Designing a Minibinder Against a Pedobacter Nuclease

The target is a nuclease from Pedobacter, or possibly one domain of it.

Target sequence: MNNNILAAMTKLLLGTLYFTETESTFTVTDWGKIPPTELLSKIAARHHSDASHLKQINPADFFDRLVSKVDAADAPMVENAQKIQKFYTYLTENLSSIQVIRVEGNSKIPVLITGYLADGTCVLIETFAVET

Starting binder, 94 residues: SEEERLEKRFREVKNLLDEHKREYKRRKKAFKDFMREYLKKLAKAKGKNRKKVAKKIKDQIDYFKSAERRFLSYAKDLTKKLKRLRREIRRVRS

The predicted pose of the binder on its target:
């Protein structure tokens, strides 16, 4: 069951880009059984950082911003935004406790989207922003 | 120190520009390889399949043109940022 959901997310994100100053891809990882109380500390440790550098973003706001300022005449950008919307719908249908977390400090900023499957498995979707 | 902070930021932006140029070169090569493969497929294609192949070629051209526009715009922005940072570093050093 878990493999089907991760495979579906990976397929939905195939060729999908996260646009900031650069464009980056998403990766999907089965991060295992991480108690929710330990999630932020695990994120910080993954990126050799601490809790004070973690910034939580409302997931709906995060994804809405990705689709909202696309030039309707740029068909590839419109197609990418549609993929992002489909992916977010899939997330809300299949994961609970969805969080979007930025690891601040440098111009290259890890962005982690986390959520939990029914069995308690944490799914990690990662990308990065560049903000100079 | 302020000088050390500016020099770190300059190195970060410089590295990002260099990485961006390398990524663009890789994407351009991939596009050329795609075109070489798909022009061969087009030459052999007939009927409905020919139209399907032609559409894939057009879509990929549009995709690459969009990516090229974004690359050129960002490279220009990073270059301007490096020039500003260099001026600021000189100012702090004086």
């Amino acid at each position: 069951m878990n493999n089907n959901i991760l495979a579906a997310m990976t397929k939905l994100l195939l060729g999908t880009l996260y646009f900031t100053e650069t464009e980056s891809t998403f990766t999907v990882t089965d991060w295992g059984k991480i108690p929710p109380t330990e999630l932020l500390s695990k994120i910080a440790a993954r990126h050799h950082s601490d809790a004070s550098h973690l910034k939580q973003i409302n997931p709906a706001d995060f994804f809405d911003r990705l689709v909202s300022k696309v030039d309707a005449a740029d068909a590839p950008m419109v197609e990418n935004a549609q993929k992002i919307q489909k992916f977010y719908t899939y997330l809300t249908e299949n994961l609970s406790s969805i969080q979007v977390i930025r690891v601040e400090g440098n111009s290259k900023i890890p962005v982690l989207i986390t959520g939990y499957l029914a069995d308690g498995t944490c799914v990690l979707i990662e990308t990065f922003a560049v903000e100079t | 120190s302020e000088e050390e902070r500016l020099e770190k930021r300059f190195r970060e932006v410089k590295n990002l520009l260099d990485e961006h140029k390398r990524e663009y070169k890789r994407r351009k090569k991939a596009f050329k390889d795609f075109m070489r493969e798909y022009l061969k497929k087009l030459a052999k294609a007939k009927g409905k399949n020919r139209k399907k192949v032609a559409k894939k070629i057009k879509d990929q051209i549009d995709y690459f043109k969009s990516a090229e526009r974004r690359f050129l715009s960002y490279a220009k922005d990073l270059t301007k940022k490096l020039k500003r940072l260099r001026r600021e570093i000189r100012r702090v050093r004086s």

Much of the site lies in the target's loops, which present Phe19, Glu21, Thr22, Glu23, Asp74, Ser107 and Thr132. A helix adds Ala75, Pro76 and Met77, and a strand adds Val130. All structures and binding effects here are computed predictions, not experimental results.

Each mutant is compared with the parent sequence, meaning the best design so far. At first this is the starting binder.

Problem: Binder Arg70 sits in helix 2. What does Arg70→Phe do?

Solution: The mutant is a poorer predicted binder. Arg70 rests against target Phe19 and forms a salt bridge with target Glu23. Phenylalanine could in principle pair with the aromatic ring, but it cannot supply the charge. The mutant has no reliable modelled position on the target, so its contacts are unknown.

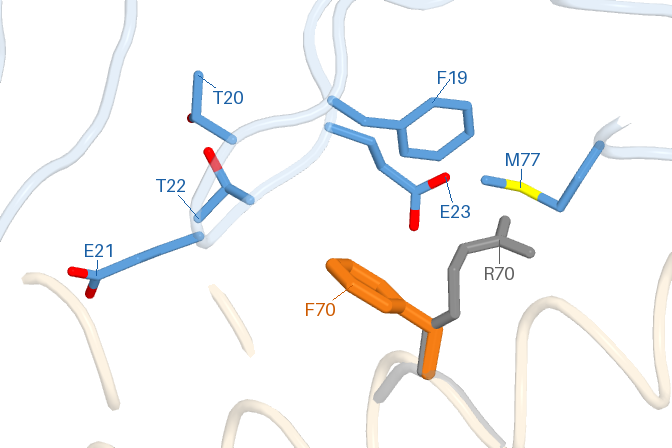
Arg70→Phe overlaid on the parent's pose near target Phe19 and Glu23, with the old side chain gray, the new one orange and target residues blue. In every panel, a dashed line is a polar contact in that particular model; the text follows the consensus of the predictions, so the two can differ.

Problem: How does Leu16→Arg, in binder helix 1, fare?

Solution: Predicted affinity is lower. Leu16 makes a nonpolar contact with target Val130, for which a long, charged side chain is probably ill suited. The mutant's placement is too uncertain to confirm this.

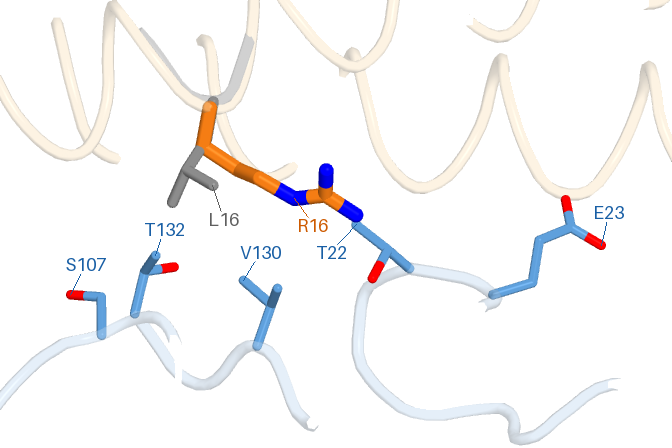
Leu16→Arg overlaid on the parent's pose near target Val130 and Thr132.

Problem: What happens with an aliphatic side chain at binder position 70, Arg70→Leu?

Solution: This swap is predicted to destabilize the complex. Leucine offers a hydrocarbon surface for target Phe19 but nothing for the carboxylate of target Glu23. No dependable binding mode emerges, and the missing charge is a plausible cause.

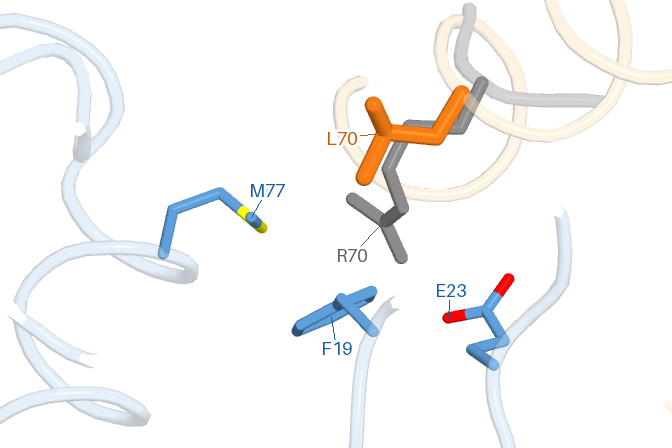
Arg70→Leu overlaid on the parent's pose beside target Phe19, Glu23 and Met77.

Problem: Binder Val13 lies in helix 1. What follows from Val13→Gln?

Solution: The mutant is predicted to bind worse. The compact valine sits against target Thr132, and the longer, polar glutamine may fit that spot less well. Where it would actually lie is unresolved.

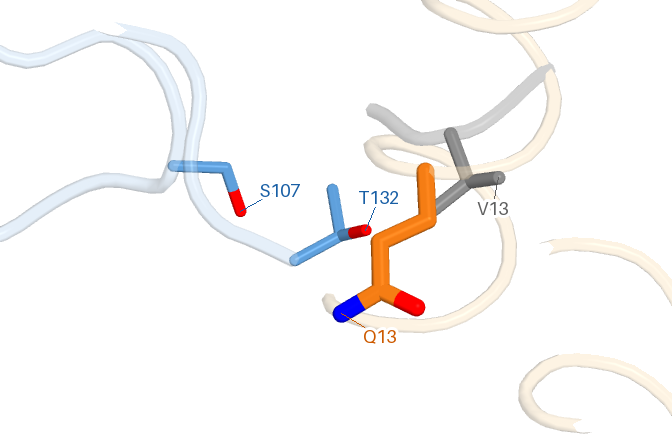
Val13→Gln with target Ser107 and Thr132.

Problem: Tyrosine combines a ring with a hydroxyl. How does the binder respond to Arg70→Tyr?

Solution: It becomes a poorer predicted binder, with no trustworthy docked arrangement. A hydroxyl can hydrogen bond to a carboxylate, but it apparently does not replace arginine's salt bridge to target Glu23.

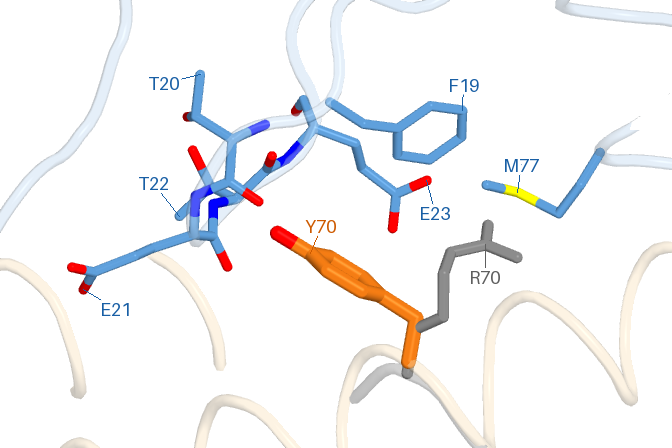
Arg70→Tyr overlaid on the parent's pose near target Phe19, Glu21, Glu23 and Met77.

Problem: What about a small polar residue at the same binder position, Arg70→Asn?

Solution: Predicted affinity is again lower, and the geometry of the complex is uncertain. Asparagine is short and neutral, so it probably gives up both the reach to target Phe19 and the attraction to target Glu23.

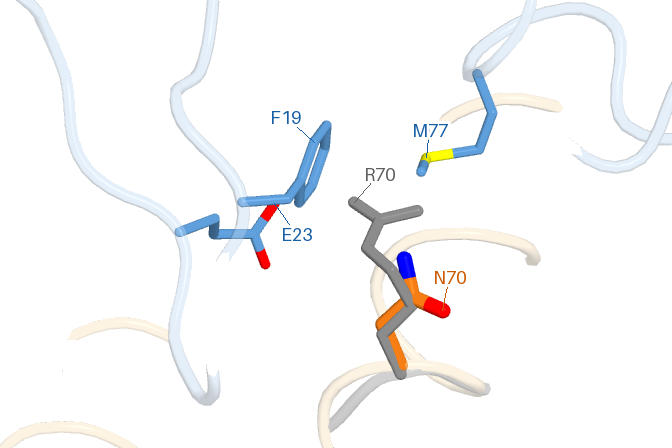
Arg70→Asn overlaid on the parent's pose beside target Phe19, Glu23 and Met77.

Problem: Ser66→Tyr enlarges a side chain in binder helix 2. What is the effect?

Solution: Predicted affinity is about the same. Like serine, the tyrosine hydrogen bonds to target Asp74, and it also lies against that residue and target Pro76. The added contact brings no clear benefit, so the parent sequence keeps Ser66.

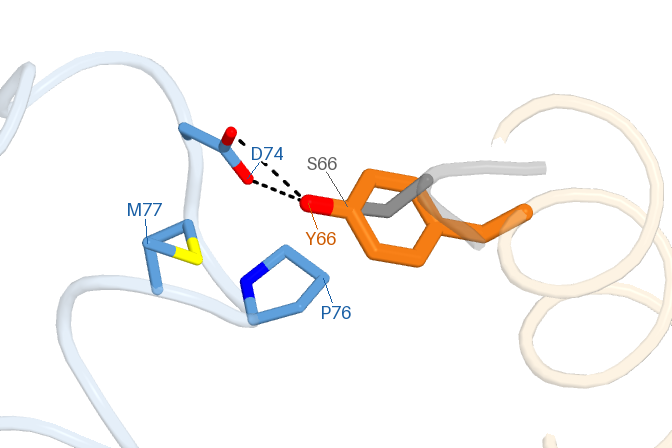
Ser66→Tyr with target Asp74, Pro76 and Met77.

Problem: One turn earlier in that helix, what does Asp62→Trp do?

Solution: The mutant is a comparable predicted binder and is not carried forward. Asp62 only grazes target Pro76, whereas tryptophan settles against it, and binder Tyr63 gains a hydrogen bond to target Glu79. The contacts do not explain why these gains count for so little.

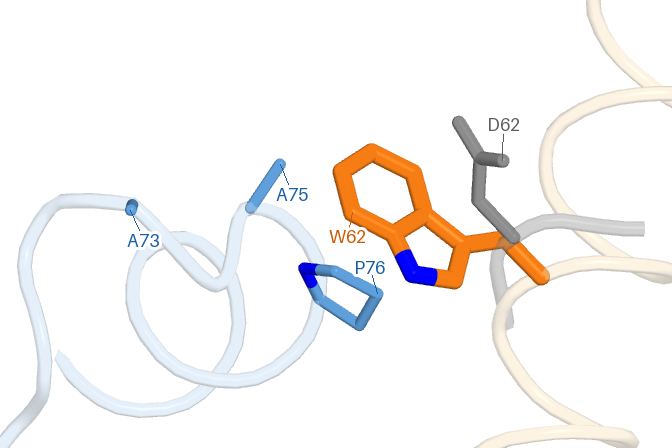
Asp62→Trp with target Ala73, Ala75 and Pro76.

Problem: How does Arg69→His, also in binder helix 2, compare with the parent sequence?

Solution: It is predicted to bind about equally well. Arg69 forms a salt bridge with target Asp74, while histidine finds no lasting partner. Binder Lys81 also loses its hydrogen bond to the backbone of target Thr132. This background seems to tolerate both losses, but with no gain, Arg69 stays.

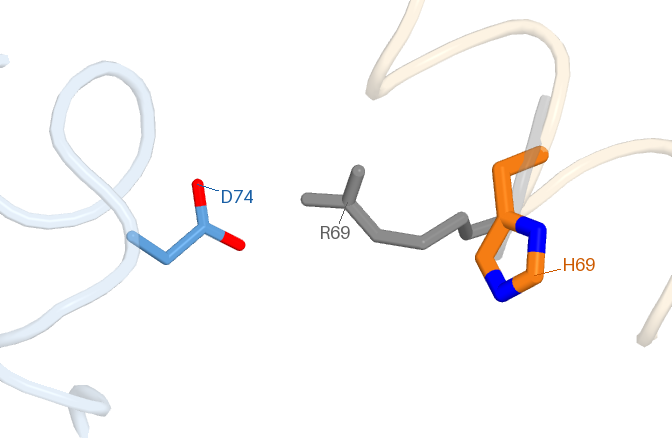
Arg69→His with target Asp74.

Problem: Binder Arg27 belongs to helix 1. What comes of Arg27→Ala?

Solution: The swap is predicted to destabilize the complex. Arg27 shares target Glu23 with binder Arg70, forming its own salt bridge, which alanine's methyl group cannot make. The mutant cannot be placed on the target with any certainty.

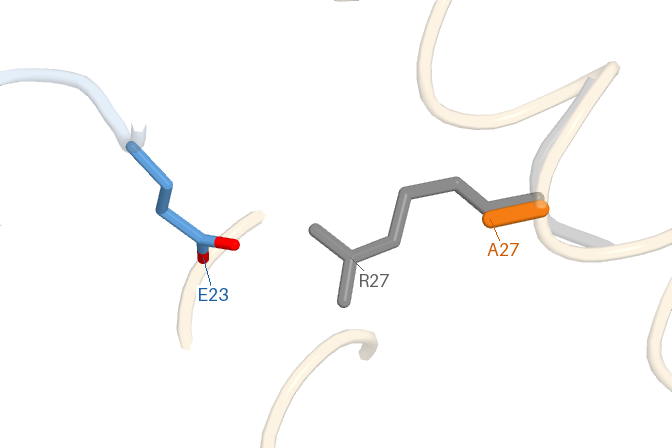
Arg27→Ala with target Glu23.

Problem: And if that binder position takes an amide, as in Arg27→Asn?

Solution: This mutant is also predicted to bind worse, and its binding mode is unsettled. Together with alanine, it suggests that polarity alone is insufficient and that target Glu23 calls for arginine's charge, its length or both.

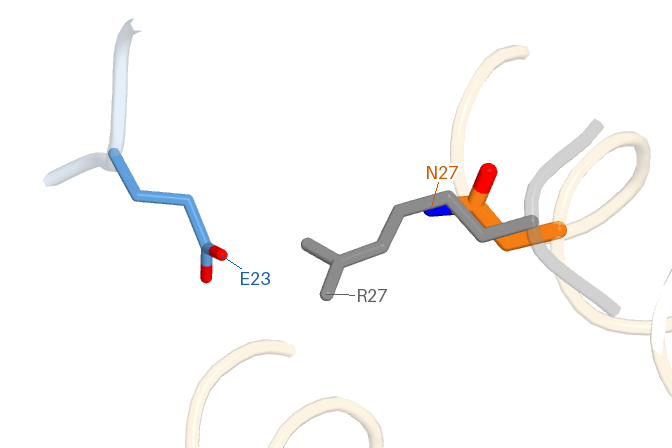
Arg27→Asn with target Glu23.

Problem: Leu78→Lys places a charged residue in binder helix 2. What happens?

Solution: Predicted affinity is far higher, and this mutant becomes the parent sequence. Leucine hardly reaches target Glu21 and Thr132. Lysine forms a salt bridge with Glu21 and hydrogen bonds to Thr132, including its backbone. The likely reason for the gain is that an ammonium group suits this cluster of oxygen atoms much better than a hydrocarbon does.

Other contacts shift too. Binder His20 gains a hydrogen bond to the backbone of target Glu21, and binder Asp62 now leans on target Pro76. Meanwhile, binder Lys8 loses its hydrogen bond to target Asn106, and binder Leu16 and Tyr74 lose their packing with target Val130 and Thr22, respectively.

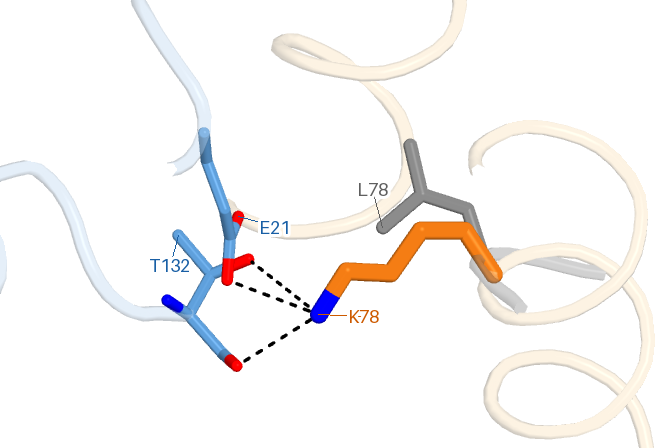
Leu78→Lys near target Glu21 and Thr132, with the earlier binder overlaid on the mutant's pose.

Problem: With Lys78 in place, what does Tyr74→Leu do one turn away in binder helix 2?

Solution: The mutant is a far better predicted binder, so the parent sequence now carries both Leu74 and Lys78. Tyrosine lies against target Glu21 and hydrogen bonds to it. Leucine keeps only the packing, and binder Leu16 regains its contact with target Val130. Perhaps a smaller, nonpolar neighbor lets the helices seat better while leaving Glu21 to pair with binder Lys78. Giving up a hydrogen bond need not be costly.

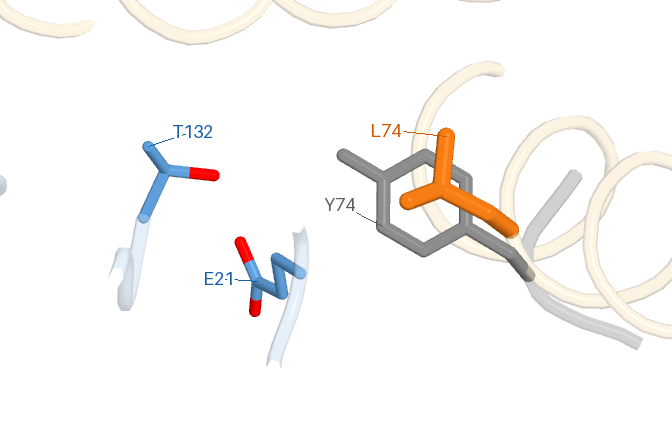
Tyr74→Leu with target Glu21 and Thr132.

Problem: What is the effect of Arg69→Val in helix 2 of this parent sequence?

Solution: Predicted affinity is far lower. The salt bridge to target Asp74 disappears, and valine makes no persistent contact. Binder Leu16 and His20 lose their contacts with target Glu21, as does binder Asp62 with target Pro76. New hydrogen bonds from binder Lys78 to the target Glu21 backbone and from binder Lys81 to target Thr132 do not compensate.

Histidine lost the same salt bridge without a clear penalty, so that loss alone is an incomplete explanation. Valine's branched side chain is less favorable in helices, or the bridge may matter more in this background.

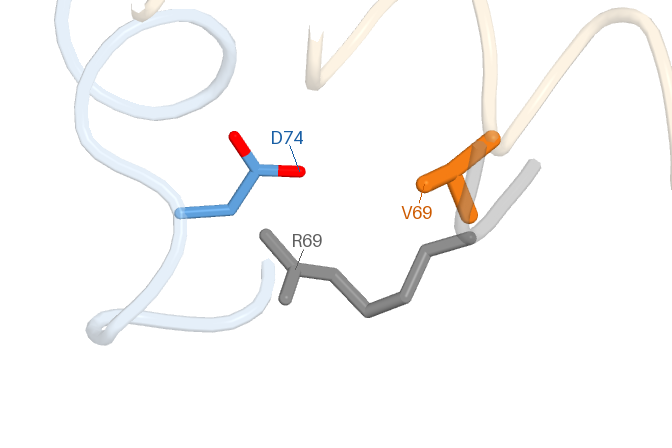
Arg69→Val with target Asp74.

Problem: Farther along binder helix 2, how does Lys81→Tyr fare?

Solution: The predicted stability of the complex is essentially unchanged. Lysine's hydrogen bond to the backbone of target Thr132 gives way to a glancing contact. That bond may be dispensable because binder Lys78 also engages Thr132. The swap is not kept.

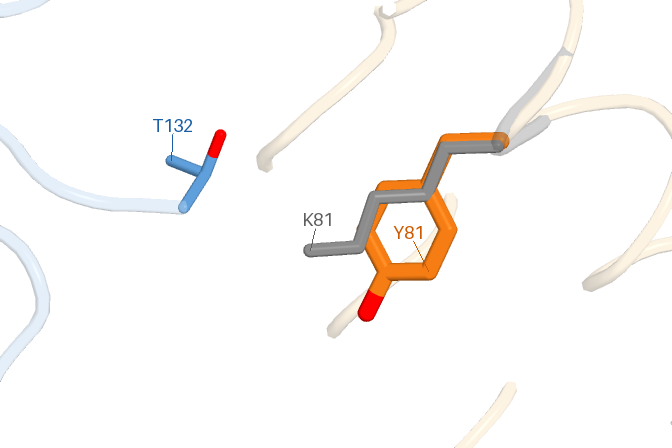
Lys81→Tyr with target Thr132.

Problem: Tyr63→Ala shortens a side chain in binder helix 2. What results?

Solution: The mutant is predicted to bind much as the parent sequence does. Both residues merely brush target Pro76, so the ring appears to add little to the interface. Tyr63 is retained.

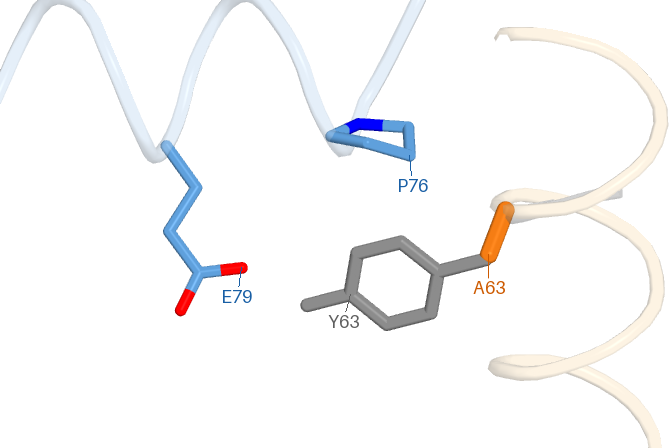
Tyr63→Ala with target Pro76 and Glu79.

Problem: What does Glu12→Leu do in binder helix 1?

Solution: Predicted affinity holds roughly level, and Glu12 remains. Glutamate hydrogen bonds to target Ser107, while leucine only skims target Ser107 and Thr132. The bond may be worth little because water can satisfy the same groups.

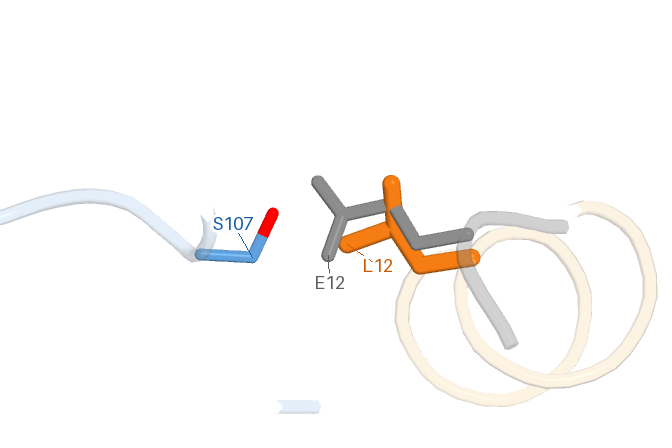
Glu12→Leu with target Ser107.

Problem: How does a polar ring behave at binder position 74, in Leu74→His?

Solution: The swap is predicted to destabilize the complex greatly. Histidine still lies against target Glu21 and adds a hydrogen bond to the backbone of target Thr20. However, binder Leu16 and His20 lose their contacts with Glu21, and binder Lys78 trades its bond to the target Thr132 backbone for one to the Glu21 backbone. As with tyrosine, a hydrogen-bonding ring here may hold the interface in a less favorable arrangement than leucine allows.

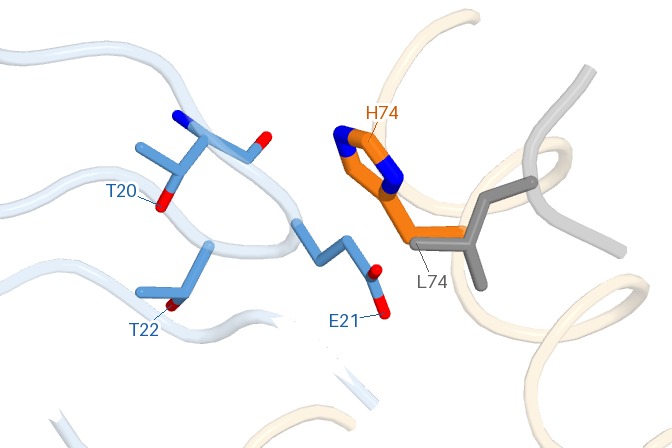
Leu74→His with target Thr20, Glu21 and Thr22.

The best design overall carries Leu78→Lys and Tyr74→Leu. It is a far better predicted binder than the starting sequence, and its interface is modelled with confidence.

Final sequence: SEEERLEKRFREVKNLLDEHKREYKRRKKAFKDFMREYLKKLAKAKGKNRKKVAKKIKDQIDYFKSAERRFLSLAKDKTKKLKRLRREIRRVRS

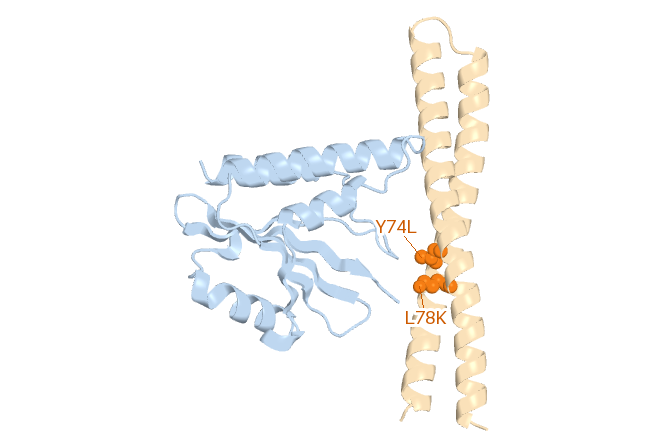
The whole final complex, with the target pale blue, the binder pale orange, and the side chains from Tyr74→Leu and Leu78→Lys as orange spheres.

The predictions favor a binder that meets this target's acidic loops with long, positive side chains. Binder Arg27 and Arg70 pair with target Glu23, and Arg70 also lies against target Phe19 and Met77. Binder Lys78 links target Glu21 and Thr132. Binder Arg69 pairs with target Asp74 and is best kept, although histidine is tolerated in the starting background.

Alongside these charges, the predictions favor aliphatic binder residues: Leu74 against target Glu21, Leu16 against target Glu21, Val130 and Thr132, and valine over glutamine at position 13. They disfavor neutral replacements at binder positions 27 and 70, arginine at 16, valine at 69 and polar rings at 74. Binder positions 12, 62, 63, 66 and 81 accept the swaps tried with little predicted change, so an extra contact there is not in itself a reason to expect tighter binding.